A tryptophan on one of the target's helices is the landmark of this site, part of a greasy patch bordered by arginines and lysines. The target is a nuclear transport factor 2 family protein from Flavobacterium sp. (possibly one domain of it), and the binder is an 88-residue minibinder. All structures and outcomes here come from comparing computed complexes, and none is measured.

Target: MTPSAIEIVKQFYTAFQNGNSQAMKACYNEQALFSDPVFGLLNYTEVSAMWEMLLKRSKGNLSITFDDIIQNNDIVCVTWIAEYSFGKENRRVKNIIRAKIKCKDGKIIEHHDSFDLWKWNRMALGWKGVLLGWTPFMKRKIKAQALQSLNTYLNRT

Starting binder: DPDSLDEVLEEEFEKFAESPEFREVFERLLERLAKTDDPKEYAKIIKEIKAVFSIFLSDMGYSPEEIEFVLEAVVDAIEAIFGLPPDQ

Predicted structure:
């Protein structure tokens, strides 16, 4: 029995809420492609490692909620929220992410996240984020650092 | 009060970030800074950044002493991101 696209998306975010990176990985097709504003385009191995890395590094300092799962044709849309304290100053971040997901054979085959990176920078970095977070330079620097962290994580596992 | 200063800077720099004039000039300066390996060009760009911020802060009514304090914070933040300038 093949789960519906809405069912698999609900399973994915429920697994995320429970910190279960293996259950999240199980929701993906091995040919899946993922994208978001920070990491850019990731394949199955990379996105599976990214979720595992983020959950491991959070150490319980991450709250996930999700709502508004709506299917339009073959695309499932969902809004999810990540809340956590960031950096030495314990700045509060509430990041609102909109996901667009396509499924094939009961697995996620396309997963596109979008959120406001400048708004994230403002919450996480304060005035430095306000001043610099919109700049193309800062966007490139954040992406480079995120990808370096992921590549290091992939090579250690 | 450092927390009060941070809140003031967030409010004021939001106005900067919403100004198309400021965004165009500042983005161009940062791209030049990212591309240069020349310590003289680096120092020149830092001076240009200070000049831009001084104009905007003066138009907002800040005193020369307040402007100098803000410029130090801004330059420190930029140098932390781009690295310290070469000795020049």
């Amino acid at each position: 029995m093949t789960p519906s696209a809405i069912e698999i998306v609900k399973q994915f975010y429920t697994a995320f809420q429970n910190g279960n990176s293996q259950a999240m990985k199980a929701c993906y097709n091995e040919q899946a492609l993922f994208s978001d504003p920070v990491f850019g385009l990731l394949n199955y191995t990379e996105v599976s490692a990214m979720w595992e890395m983020l959950l491991k590094r959070s150490k319980g300092n991450l709250s996930i909620t999700f709502d508004d799962i709506i299917q339009n044709n073959d695309i499932v849309c969902v809004t999810w929220i990540a809340e956590y304290s960031f950096g030495k100053e314990n700045r509060r971040v509430k990041n609102i992410i909109r996901a667009k997901i396509k499924c094939k054979d009961g697995k996620i085959i396309e997963h596109h996240d979008s959120f406001d990176l400048w708004k994230w920078n403002r919450m996480a970095l304060g005035w430095k984020g306000v001043l610099l977070g919109w700049t193309p330079f800062m966007k490139r620097k954040i992406k480079a650092q995120a990808l370096q962290s992921l590549n290091t994580y992939l090579n250690r596992t | 009060d450092p927390d009060s200063l941070d809140e003031v800077l967030e409010e004021e720099f939001e106005k900067f970030a919403e100004s198309p004039e400021f965004r165009e000039v500042f983005e161009r300066l940062l791209e030049r800074l990212a591309k240069t390996d020349d310590p003289k060009e680096y120092a020149k760009i830092i001076k240009e950044i200070k000049a831009v911020f001084s104009i905007f802060l003066s138009d907002m009514g800040y005193s020369p002493e307040e402007i100098e304090f803000v410029l130090e914070a801004v330059v420190d933040a930029i140098e932390a991101i781009f690295g310290l300038p070469p000795d020049q």

Below, residues numbered up to 88 are the binder's and higher numbers are the target's. That tryptophan is W127, contacted at the start by binder helices 1 and 4. Helix 2 runs along L131, W134 and F137, while E10, E14 and E31 form salt bridges with R91, R122 and R140 respectively.

Trial 1 makes F13->Y and R23->I, and the predicted affinity trails that of the starting design by a wide margin. F13 in helix 1 originally rests against W127 and L131, and R23 in helix 2 against W134. The variant has no reliable pose, so its contacts are unknown. A hydroxyl may be unwelcome in F13's greasy surroundings, but either change could be responsible.

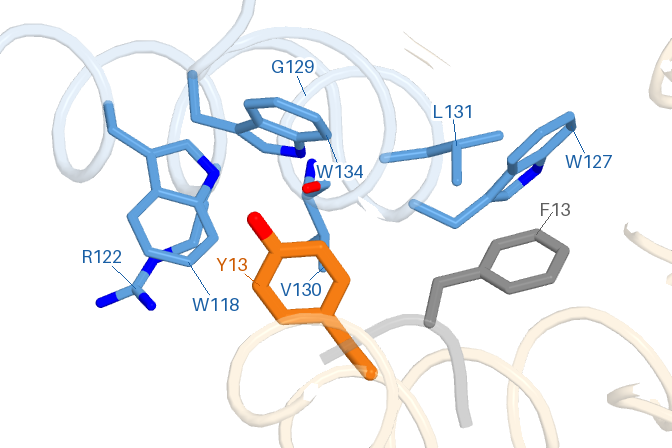
F13->Y laid onto the earlier pose near W127, V130 and L131, with the old side chain gray, the new one orange and target residues blue. Only one of the repeated predictions is pictured each time, with dashes for its possible hydrogen bonds; only those that persist from model to model count as bonds in the text.

In trial 2, the E14->H, F53->V variant probably binds much less strongly. Histidine gives up the negative charge that pairs with R122, and valine is much shorter than the ring that reaches L131 from helix 3. Both are plausible costs, though the model again cannot place the binder with confidence.

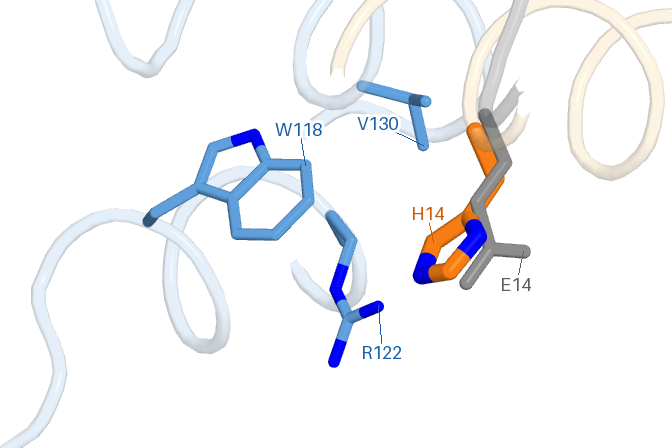
E14->H beside target W118, R122 and V130.

Trial 3, D6->V with F82->Y: predicted binding deteriorates sharply. Removing D6 from the vicinity of the like-charged E89 in helix 1's path looks reasonable on paper, while tyrosine adds a polar tip to the helix 4 ring that meets F137. No trustworthy pose emerges to separate the two, and the starting design remains the running best.

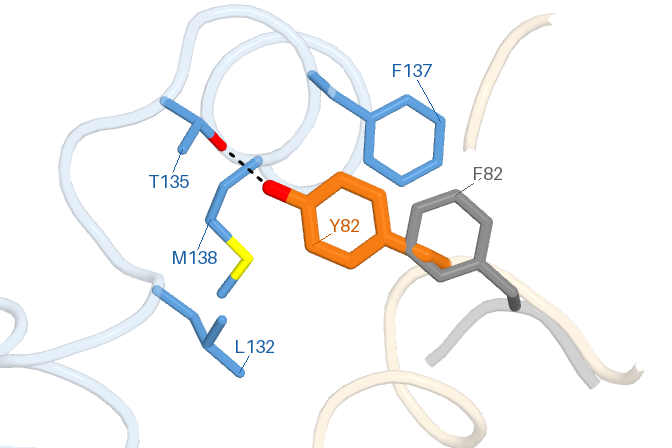
F82->Y among target L132, T135, F137 and M138.

If A34->E, F82->L and Q88->N were made, as in trial 4, binding would probably be improved. E34 in helix 2 keeps alanine's contact with F137 and adds a salt bridge to R140, which E31 gives up. Glutamate seems suited to this boundary, with a carbon stem for the ring and a charged tip for the arginine. L82 still meets F137, and position 88 in the tail has no steady contact before or after.

Nearby, L30 gains F137, and the backbone hydrogen bond to K141 passes from I81 to L84. The credit cannot be divided, and all three changes carry forward.

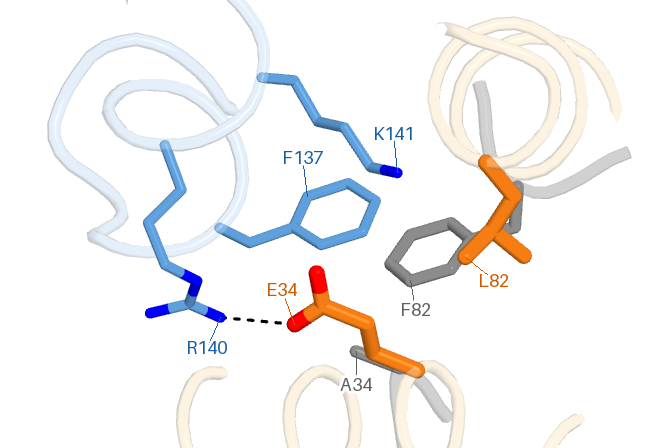
A34->E and F82->L with target F137, R140 and K141.

Trial 5 is E14->Y plus P86->N, and the computed call is better. Position 14 trades its salt bridge with R122 for packing against W118, R122 and V130. A tyrosine ring can cover nonpolar surface and lie along an arginine, which may outweigh the lost charge pair. In the tail, P86 only grazes K141 and A144, whereas N86 hydrogen-bonds to K141. The L82 backbone also bonds to K141, and L84 reaches Q145. Either change could supply the gain, and both join the running best.

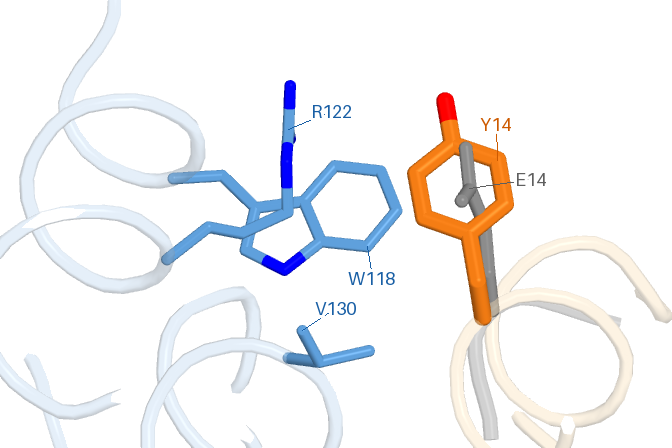
E14->Y against target W118, R122 and V130.

Trial 6 changes the binder by E10->T, A17->L and L84->M, and the expected result is impaired binding. E10 bridges to R91 while lying across G126, W127 and V130; the shorter, uncharged threonine holds none of these. Leucine at 17, also in helix 1, touches V130 in place of alanine's W118 and W134. M84 stays against Q145 and touches K141 but loses the backbone bond to it. L5 and V8 pick up W127 as D6 and A77 let go, suggesting that the helices settle differently.

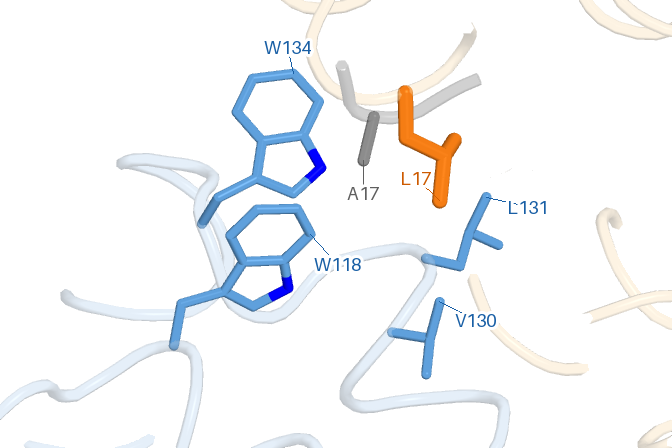
A17->L near target W118, V130, L131 and W134.

With E31->D, A51->S and P85->V in trial 7, the predicted affinity roughly equals that of the running best. D31 forms a salt bridge with R140, which E31 now only brushes. Position 51 in helix 3 makes no steady contact either way, and V85 leans on A144 where proline met Q148. E34 gains contact with K141, but L84 and N86 lose their hydrogen bonds to it. Gains and losses may cancel, and nothing is kept.

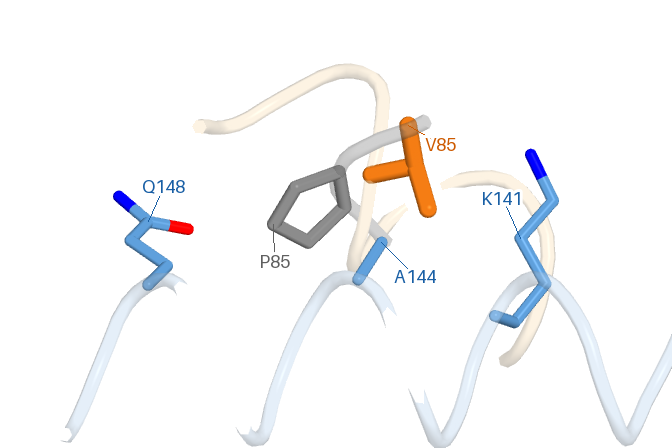
P85->V near target K141, A144 and Q148.

The trial 8 variant, with E10->D, Y14->F and R23->W, probably binds far less strongly. Aspartate keeps the charge at 10 but shortens its reach toward R91, phenylalanine drops the hydroxyl from the ring beside R122, and tryptophan puts a bulky ring where arginine lies on W134. With no dependable pose, any of these remains a candidate cause.

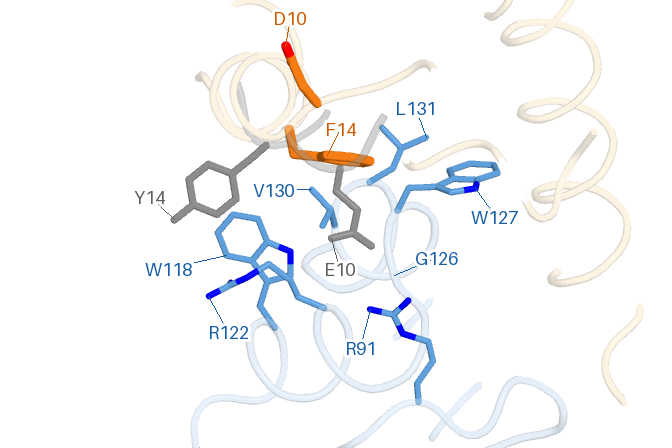
Y14->F and E10->D laid onto the earlier pose, with target R91, W118, R122, W127 and V130.

Trial 9, E34->M, A73->E and L82->V: modelled binding deteriorates versus the running best. Methionine keeps F137 but cannot form the salt bridge with R140. E73 in helix 4 touches W127 as alanine does, although it brings a charge to that ring. V82 loses both F137 and the backbone bond to K141, perhaps because valine is too short and sits less comfortably in a helix. L84 also lets go of K141 and Q145, so this end of the interface appears to loosen.

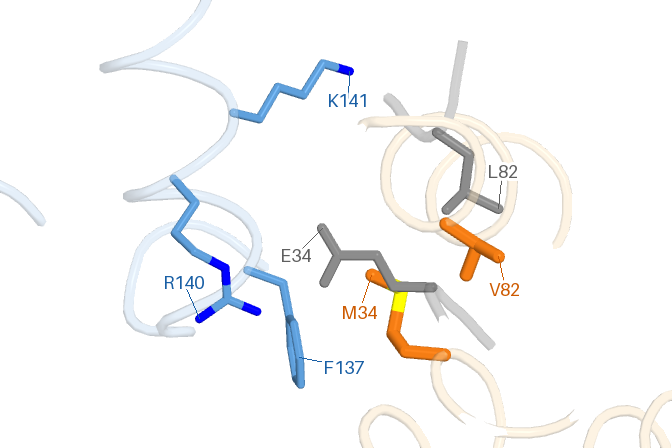
E34->M and L82->V with target F137, R140 and K141.

If trial 10's P85->V and D87->P were made, binding would probably be about the same. V85 exchanges Q148 for A144 and Q145, and its backbone, which now has an amide hydrogen and more freedom, bonds to K141. L84 loses its own hold on K141 and Q145, so the tail seems simply to hand contacts along. D87 hardly reaches R140, K143 or A144, and P87 makes no steady contact. The running best stands.

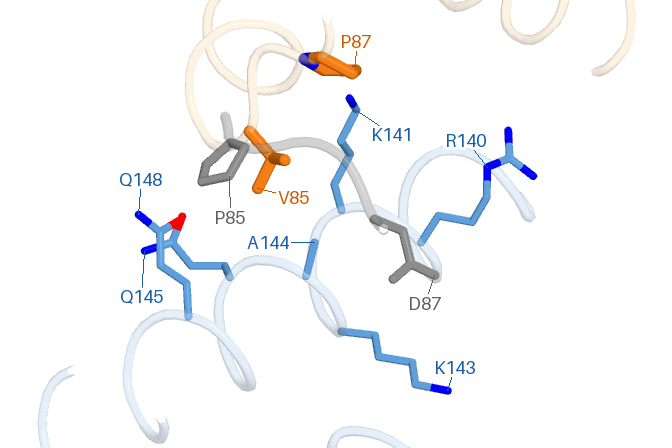
P85->V and D87->P near target K141, A144, Q145 and Q148.

Trial 11 is E31->D with D76->A, and the predicted call is no real difference. D31 again bridges to R140, while position 76 in helix 4 has no steady target contact as either residue. This time no lost contacts accompany the new bridge, which suggests that another acid adds little when E34 already pairs with R140. Neither change is kept.

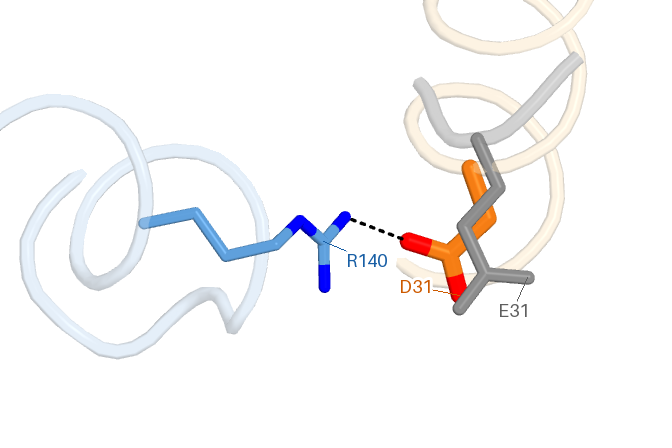
E31->D beside target R140.

Trial 12 changes the binder by E10->T and L84->M, and what follows in the prediction is severe impairment. T10 again loses everything the glutamate holds, and M84 keeps Q145 without the backbone bond to K141. D6 takes over the bridge to R91, yet F13 comes off W127 and L131, Y14 leaves W118, and D3 ends up near the like-charged E89. That pattern suggests E10 helps seat helix 1, although L84->M may contribute. Trial 6 differs only by A17->L and falls less far, so the leucine may cushion the damage in this background.

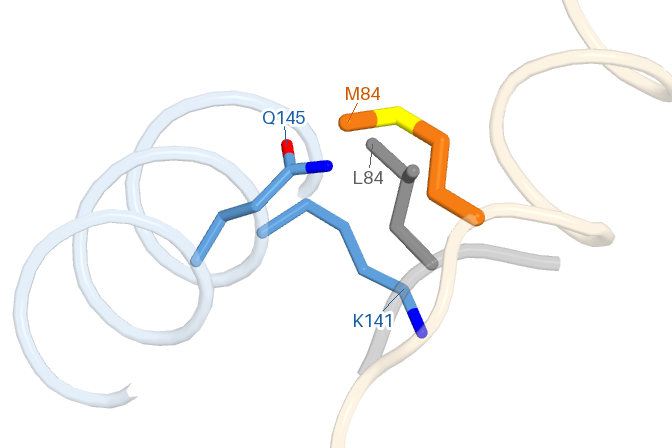
L84->M with target K141 and Q145.

The affinity predicted for L30->M, A77->L and I81->A in trial 13 is far below that of the running best. I81 in helix 4 spans L132, F137, M138 and K141, while alanine reaches only F137, probably leaving a hydrophobic gap. M30 keeps F137 but loses T135. L77 adds L132 to the W127 and K128 that alanine already touches, without rescuing the variant. Its bulk may even push the helix outward, since L84 loses K141 and Q145.

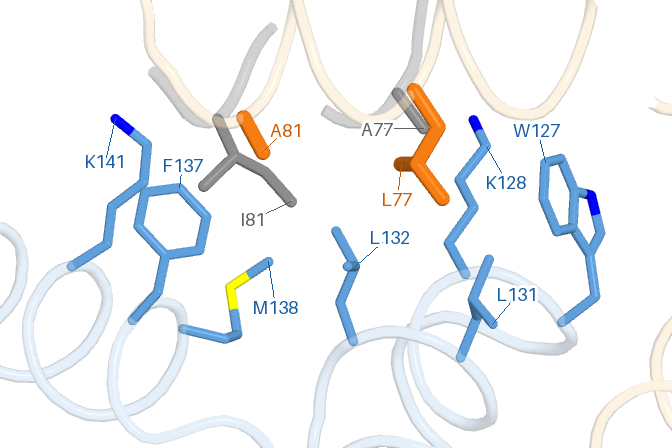
I81->A and A77->L among target W127, K128, L132, F137, M138 and K141.

In trial 14, the F13->D, Y14->F variant probably binds much more weakly. D13 makes no steady contact, as one would expect of a small charged group facing W127 and L131. The pose shifts: F14 leaves W118, R122 and V130 to occupy F13's former spot, E10 loses R91 and G126, and E11 moves onto G126 and V130. The patch apparently recruits a neighbouring ring at the cost of helix 1's alignment.

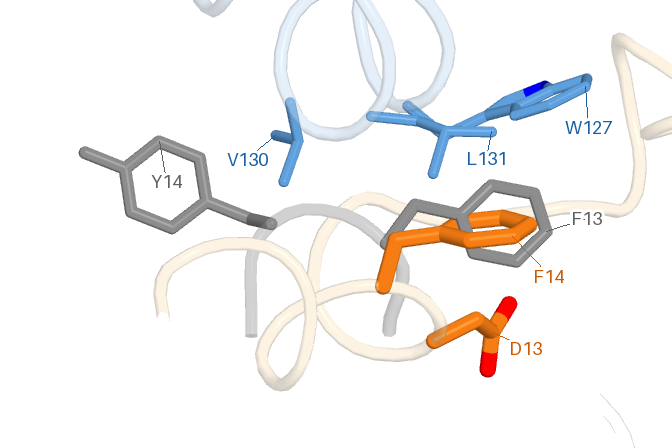
Y14->F and F13->D, with the old binder laid onto the new pose, near target W127, V130 and L131.

Trial 15, Y14->F, R23->Q and A77->M: predicted binding drops steeply. F14 keeps R122 and V130 but exchanges W118 for W127, and E10 loses V130. Q23 still lies on W134, and M77 adds L131 and L132 to alanine's contacts. These contacts do not readily explain so large a fall. Crowding at 77 would fit trial 13, and a need for the tyrosine hydroxyl would fit trials 8 and 14, but neither is tested alone.

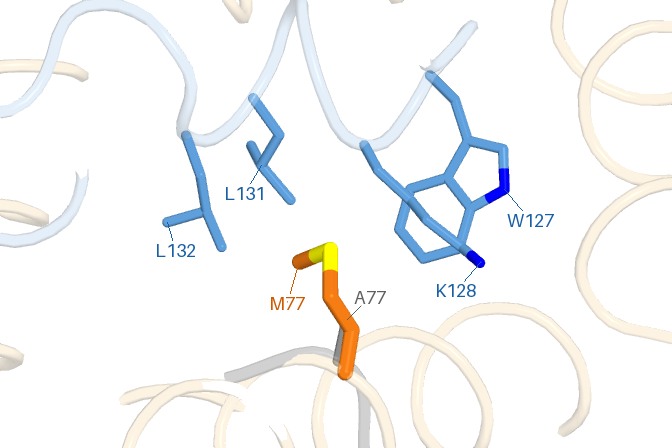
A77->M among target W127, K128, L131 and L132.

The overall best is the trial 5 design, carrying E14->Y, A34->E, F82->L, P86->N and Q88->N. It is predicted to bind far better than the start, with a confidently modelled interface.

Final binder: DPDSLDEVLEEEFYKFAESPEFREVFERLLERLEKTDDPKEYAKIIKEIKAVFSIFLSDMGYSPEEIEFVLEAVVDAIEAILGLPNDN

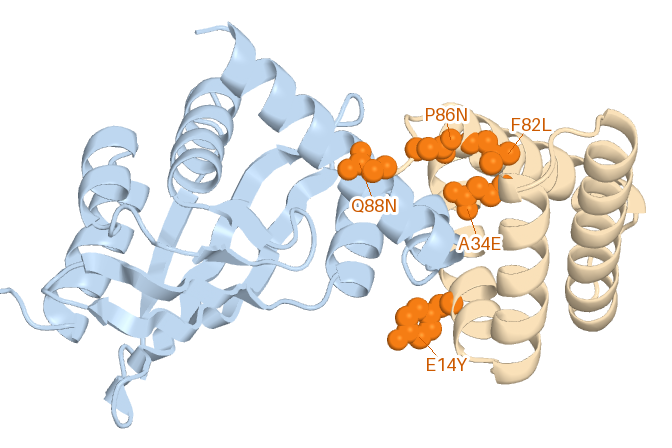
The whole final complex, with the target pale blue, the binder pale orange and the side chains that differ from the start as orange spheres.

What the predictions favor against this target is broad hydrophobic cover with acids at its edges, bearing in mind that changes always come in groups. The patch around W127, L131 and L132 is served by phenylalanines at 13, 22, 26 and 53 and a small alanine at 77. F137 is met by L30, I81 and L82, and tyrosine at 14 suits the W118, R122 and V130 corner. Glutamates at 10 and 34 lie across nonpolar surface to reach R91 and R140, while the backbone at 82 and 84 and the asparagine at 86 hydrogen-bond to K141.

The predictions argue against polar groups at 13, shorter side chains at 10, 53, 81 or 82, bulk at 77 and loss of the acid at 34. Replacing Y14 with phenylalanine or altering R23 appears only in much poorer variants. Positions 51, 76, 85 and 87 look tolerant of the changes tried, and an extra salt bridge to R140 brings no predicted benefit.